# Designing a minibinder for a thioesterase domain-containing protein

The target is a thioesterase domain-containing protein.

Target sequence: MLEGYPVVVDIVVQWGDMDCLGHVNNIVYLQYFETARIEYLMRLGLDPPGPKWRDAGLIVASVSCDYKLPVVFPDSVSVGARVTAIGENRVLMQHATASQKLGKVVAEGEVILVSYNYATLRPVPLRSDWRDAILALEGQELPALPPRARLSCVVK

Starting binder: YSEFERLFREILDFARENGMEEQYEDYLEYFRQALENADSLSEEEVRKVIEQMEDFLEYLKEQQ

Every structure and binding outcome here is a computed prediction, not a measurement.

## E45K and Q52M

Binder residues E45 and Q52 sit in helix 3, with unknown contacts because the starting design cannot be placed reliably on the target. How do E45K and Q52M alter the interaction?

The predicted interaction is enhanced. K45 forms a salt bridge with target D19, and M52 packs against target H23, Y67 and P70. Charge pairing and nonpolar packing may both help. This variant becomes the template, the best design so far, on which further swaps are made.

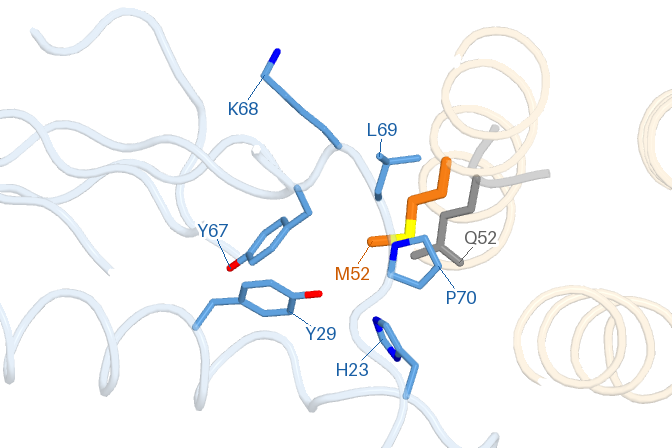
Q52M near target H23, Y67 and P70, with the old side chain gray, the new one orange and target residues blue. Dashes in these pictures mark polar contacts in a single prediction; the text follows the consensus of the predictions, so the two can differ.

## D26W, Y27L and F56Y

In helix 2, binder D26 pairs with target K101, and Y27 rests against target P70, V72, K101 and L102. In helix 3, F56 meets target L69. Is binding stronger or weaker with D26W, Y27L and F56Y?

Far weaker, by prediction, with no dependable binding mode. Losing a charge pair and a broad aromatic contact could explain this, as could the hydroxyl added beside target L69.

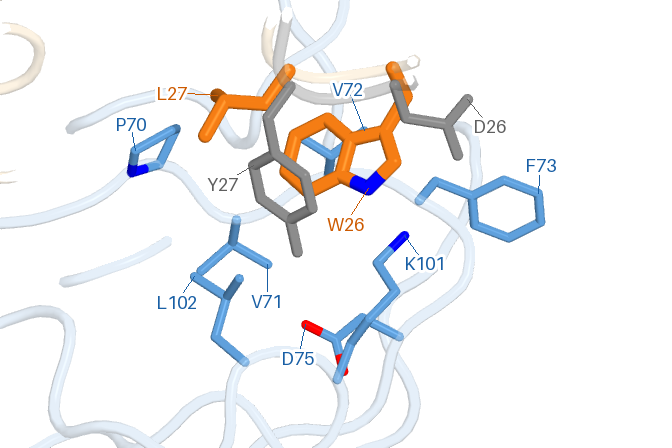
D26W and Y27L laid onto the template's pose, near target P70, V72, K101 and L102.

## Y24S, F56Y and E62K

Binder Y24, in helix 2, touches target L102. In helix 3, F56 touches target L69 and E62 forms a salt bridge with target K104. Does the Y24S, F56Y and E62K variant retain less affinity than the template?

Yes, it is predicted to retain far less, and its placement becomes uncertain. Serine probably gives up packing, while K62 could repel target K104. F56Y recurs here, but is never tested alone.

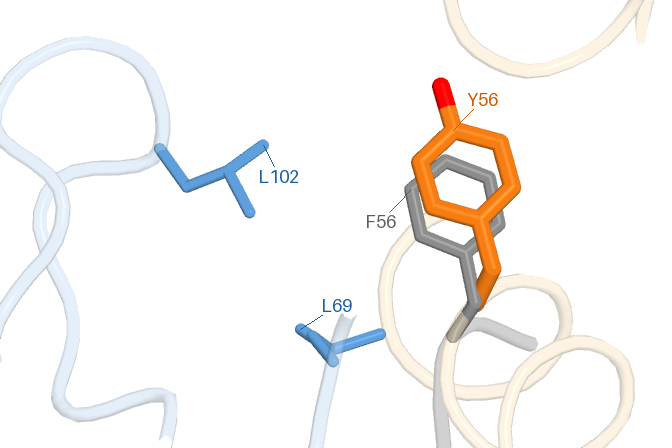
F56Y beside target L69 and L102.

## Y27R, F31A, D55E and Y59F

Binder Y27 and F31 share target P70, and D55 leans on target K68. Binder Y59 contacts target L69, L102 and K104 and hydrogen-bonds to the L102 backbone. What do Y27R, F31A, D55E and Y59F do to the interaction?

The modeled interaction is greatly diminished, and no clear pose remains. Two rings leave target P70, and F59 lacks tyrosine's hydrogen-bonding hydroxyl. Either loss could matter.

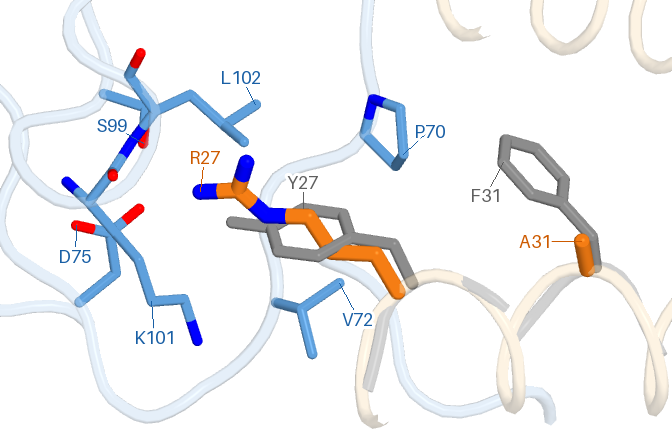
Y27R and F31A laid onto the template's pose, near target P70, V72 and K101.

## D55K and F56P

Binder D55 and F56, neighbors in helix 3, contact target K68 and L69 respectively. Do D55K and F56P make binding stronger or weaker?

Much weaker in the prediction, with no reliable placement. Proline removes the ring and probably distorts the helix, while K55 may bring a like charge near target K68.

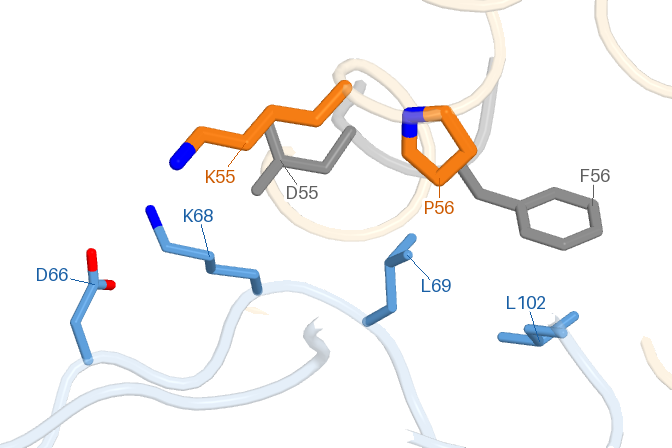
D55K and F56P laid onto the template's pose, near target K68 and L69.

## Y30T, K45L and K48L

Binder Y30, in helix 2, lies against target L21, H23 and P70. In helix 3, K45 pairs with target D19 and K48 grazes target Y67. With Y30T, K45L and K48L, does the variant retain less affinity?

No, its predicted affinity is about the same, and the template stays. T30 hydrogen-bonds to target H23 and the L21 backbone, L48 packs against target Y67, and binder Q33 settles on target L21. These gains may offset the lost salt bridge and binder M52's lost contact with target H23.

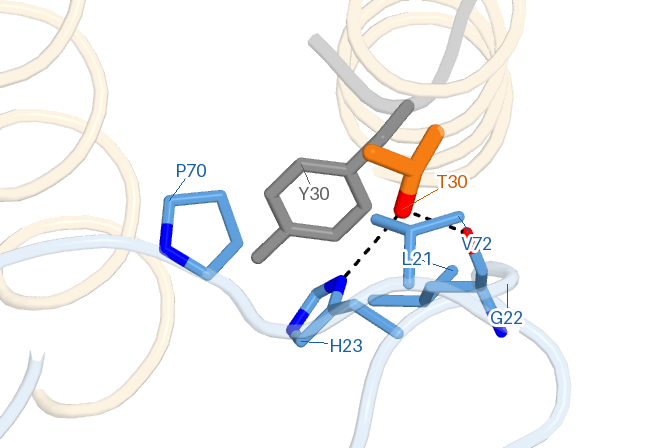
Y30T among target L21, G22, H23 and P70.

## Q33N, D55N and Y59L

Binder Q33, in helix 2, brushes target L21. D55 rests on target K68, and Y59 spans target L69, L102 and K104. How do Q33N, D55N and Y59L change the interaction?

It is predicted to be enhanced, and this variant becomes the template. N55 hydrogen-bonds to the target K68 backbone and packs against L69, while binder N37 gains contact with target L21. L59 keeps target L102 and K104, so tyrosine's backbone hydrogen bond appears dispensable here. Asparagine, unlike aspartate, can donate a hydrogen bond, which may suit position 55.

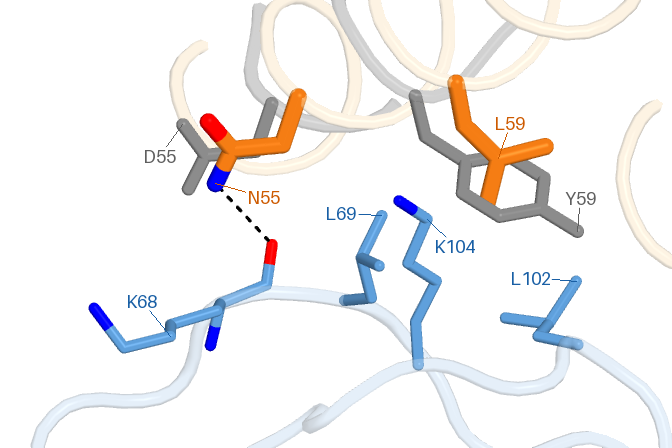
Y59L and D55N beside target K68, L69, L102 and K104.

## F31Y and L59I

Binder F31 touches target P70, and L59 touches target L102 and K104. Is binding stronger or weaker after F31Y and L59I?

Predicted binding is far weaker, and the pose is unresolved. The contacts do not explain so large a loss. The added hydroxyl may be poorly accommodated, or isoleucine's branch near the backbone may fit the helix badly.

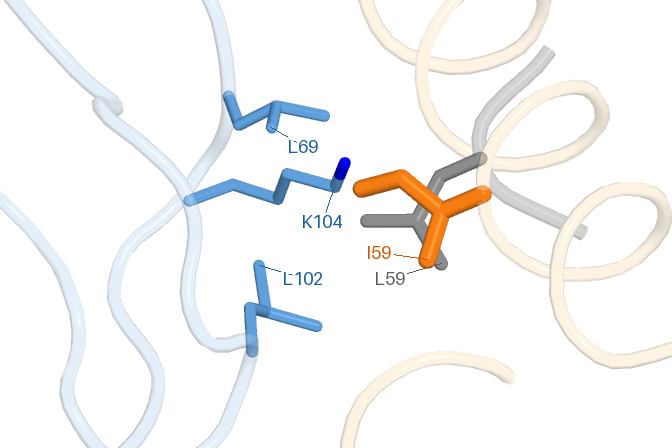
L59I near target L69, L102 and K104.

## N55Y and E62S

Binder N55 bonds to the target K68 backbone, and E62 pairs with target K104. Do N55Y and E62S leave less affinity than the template has?

Yes, the variant is expected to retain less. Y55 packs against target K68 and L69 and bonds to the V105 backbone, but S62 makes no lasting contact. Binder Y27, Y30 and F31 each lose some packing, although Y27 gains a bond to the target P70 backbone. The larger ring or the missing salt bridge may shift the binder.

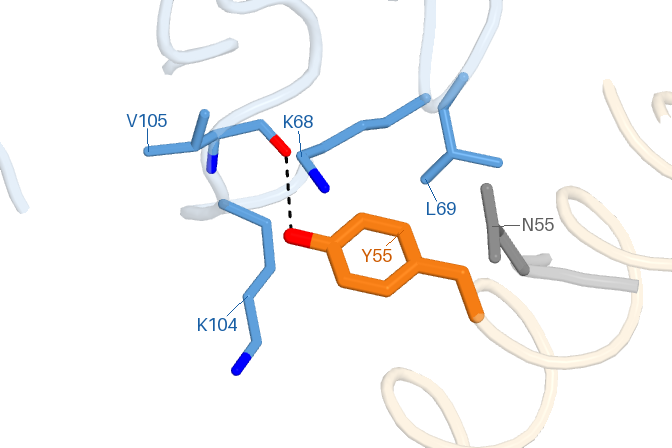
N55Y near target K68, L69 and V105.

## D26E and Y27N

Binder D26 pairs with target K101, while Y27 covers target P70, V72, K101 and L102. How do D26E and Y27N affect the interaction?

The computed interaction is diminished. E26 touches target P74 instead of forming the salt bridge. N27 keeps target V72 and hydrogen-bonds to K101, but leaves P70 and L102. A small polar side chain probably cannot replace the ring's coverage.

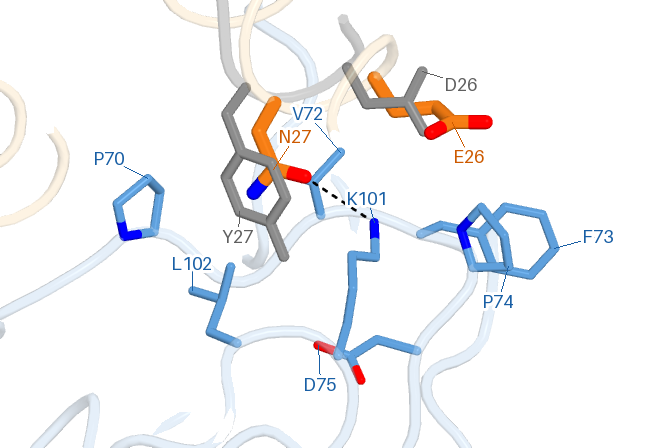
Y27N and D26E near target V72, P74 and K101.

## N33F, N55R and E62W

Binder N33 only skims target L21, N55 engages target K68 and L69, and E62 pairs with target K104. Is the N33F, N55R and E62W variant a stronger or weaker binder?

It is modeled as much weaker, without a trustworthy pose. All three swaps add bulk that may crowd the interface. W62 also cannot form the salt bridge, and R55 may repel target K68.

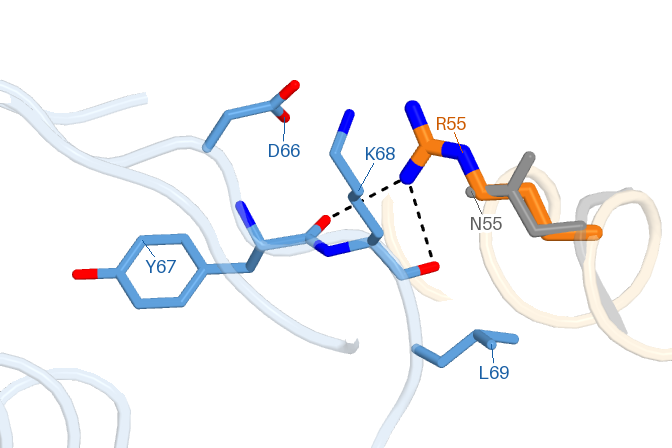
N55R near target D66, K68 and L69.

## M52L, L59V and E62W

Along helix 3, binder M52 contacts target Y67, L69 and P70, L59 contacts target L102 and K104, and E62 pairs with that same lysine. Does the M52L, L59V and E62W variant retain less affinity?

Yes, its predicted affinity is lower. L52 trades target Y67 for K68, V59 touches target L69 instead of its former partners, and W62 hardly reaches target K104. Binder F56 also loses target L69. Shorter side chains at 52 and 59 and the missing charge may all contribute.

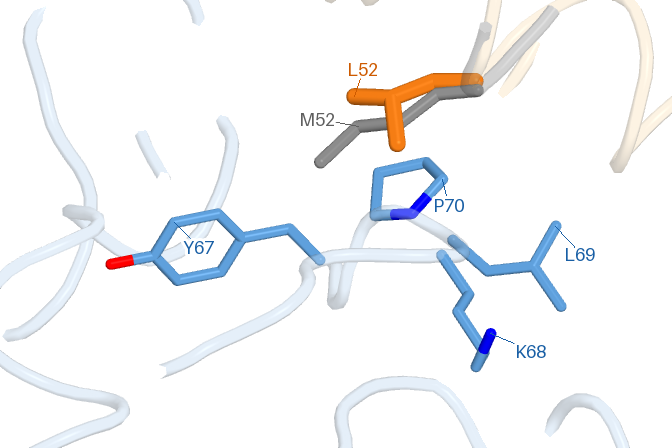
M52L beside target Y67, K68, L69 and P70.

## Y30K and M52A

Binder Y30 lies on target L21, H23 and P70, and M52 on target Y67, L69 and P70. What happens to the interaction with Y30K and M52A?

It is sharply diminished in the prediction, which no longer settles on a pose. The likely reason is that both helices lose nonpolar surface around target P70 at once.

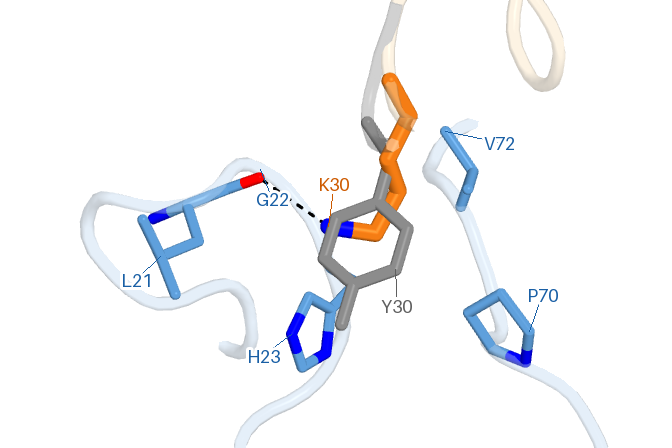
Y30K near target L21, H23 and P70.

## Y30F and K48N

Binder Y30 contacts target L21, H23 and P70. In this template, K48 pairs with target D66 and touches Y67. Do Y30F and K48N give stronger or weaker binding?

Stronger, as modeled, and the variant becomes the template. F30 adds target G22 to the ring's contacts, and N48 hydrogen-bonds to the target Y67 backbone. Binder N33 now bonds to the target L21 backbone, and K45 to target H23. A closer fit may outweigh the salt bridges lost at binder positions 26 and 48, though neither swap can be credited alone.

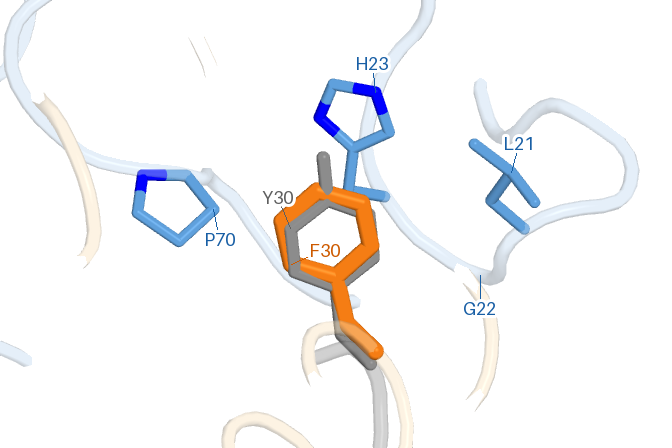
Y30F among target L21, G22, H23 and P70.

## F30Y and N48R

Binder F30 covers target L21, G22, H23 and P70, and N48 bonds to the target Y67 backbone. Does the variant with F30Y and N48R retain less affinity?

Yes, far less is predicted. Y30 loses target G22, while R48 lies against target N26 and Y67 and bonds to the K156 backbone. Binder D26 regains its salt bridge, but N33 loses its packing on target L21, and K45 its bond to target H23. Earlier templates tolerate Y30, so arginine's bulk is a plausible but unproven cause.

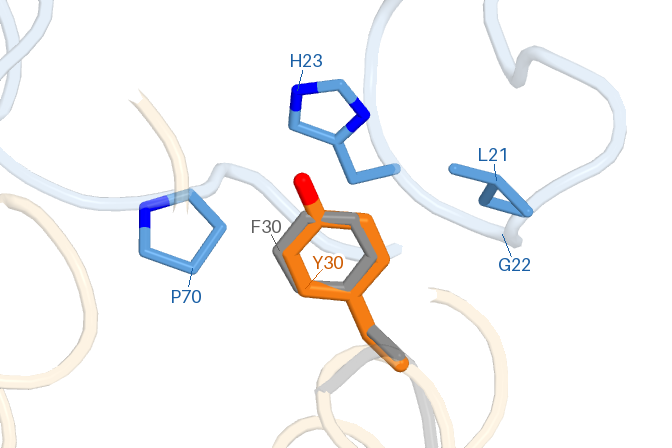
F30Y among target L21, G22, H23 and P70.

## Y1P, Q23E, E25A and D26G

Binder Y1, at the chain's start, and Q23 and E25, in helix 2, make no consistent target contact. D26 rests on target V72. How do Y1P, Q23E, E25A and D26G alter the interaction?

The predicted interaction is enhanced, and all four swaps are kept. G26 just grazes target V72, and the other three still have no steady partner. The contacts do not explain the gain.

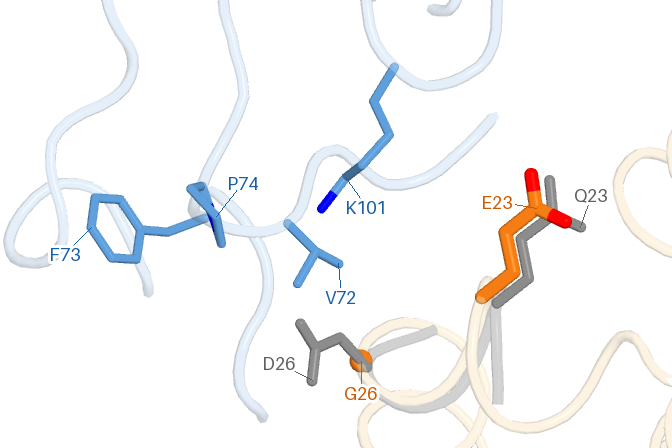
D26G and Q23E with target V72, F73, P74 and K101.

## The resulting design and what the target wants

This last variant is the best overall, with a confidently modeled interface and far better predicted binding than the start.

Final binder: PSEFERLFREILDFARENGMEEEYAGYLEFFRNALENADSLSEEKVRNVIEMMENFLELLKEQQ

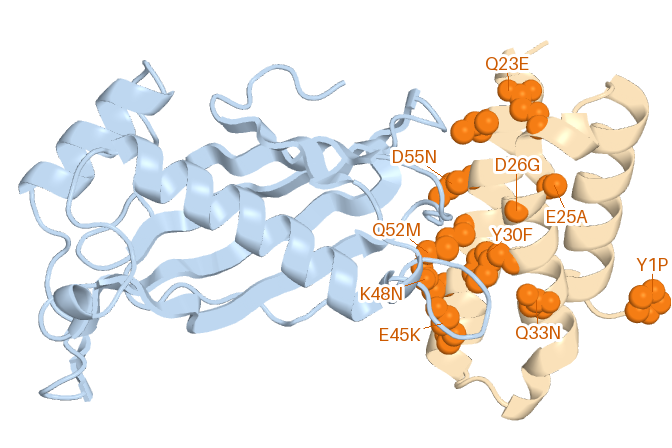
The final complex, with the target pale blue, the binder pale orange and side chains that differ from the start as orange spheres.

The predictions favor a broad nonpolar face built from two helices. Helix 2 supplies rings: Y24 on target L102, Y27 across target P70, V72, K101 and L102, F30 over target L21 to H23 and P70, and F31 on target P70. Helix 3 supplies flexible M52 against target Y67, L69 and P70, aromatic F56 on target L69, and L59 against target L102 and K104.

Around this face, they favor asparagines at binder positions 33, 48 and 55, which hydrogen-bond to the target backbone at L21, Y67 and K68. Binder K45 bonds to target H23, and acidic E62 pairs with target K104.

They disfavor variants that remove the rings at binder positions 24, 27 or 31, add hydroxyls at 31 or 56, shorten M52, put proline in helix 3, use valine or isoleucine at 59, place arginine at 48 or large residues at 55, or give up the negative charge at 62. Because every variant combines swaps, each preference for a single position remains an inference.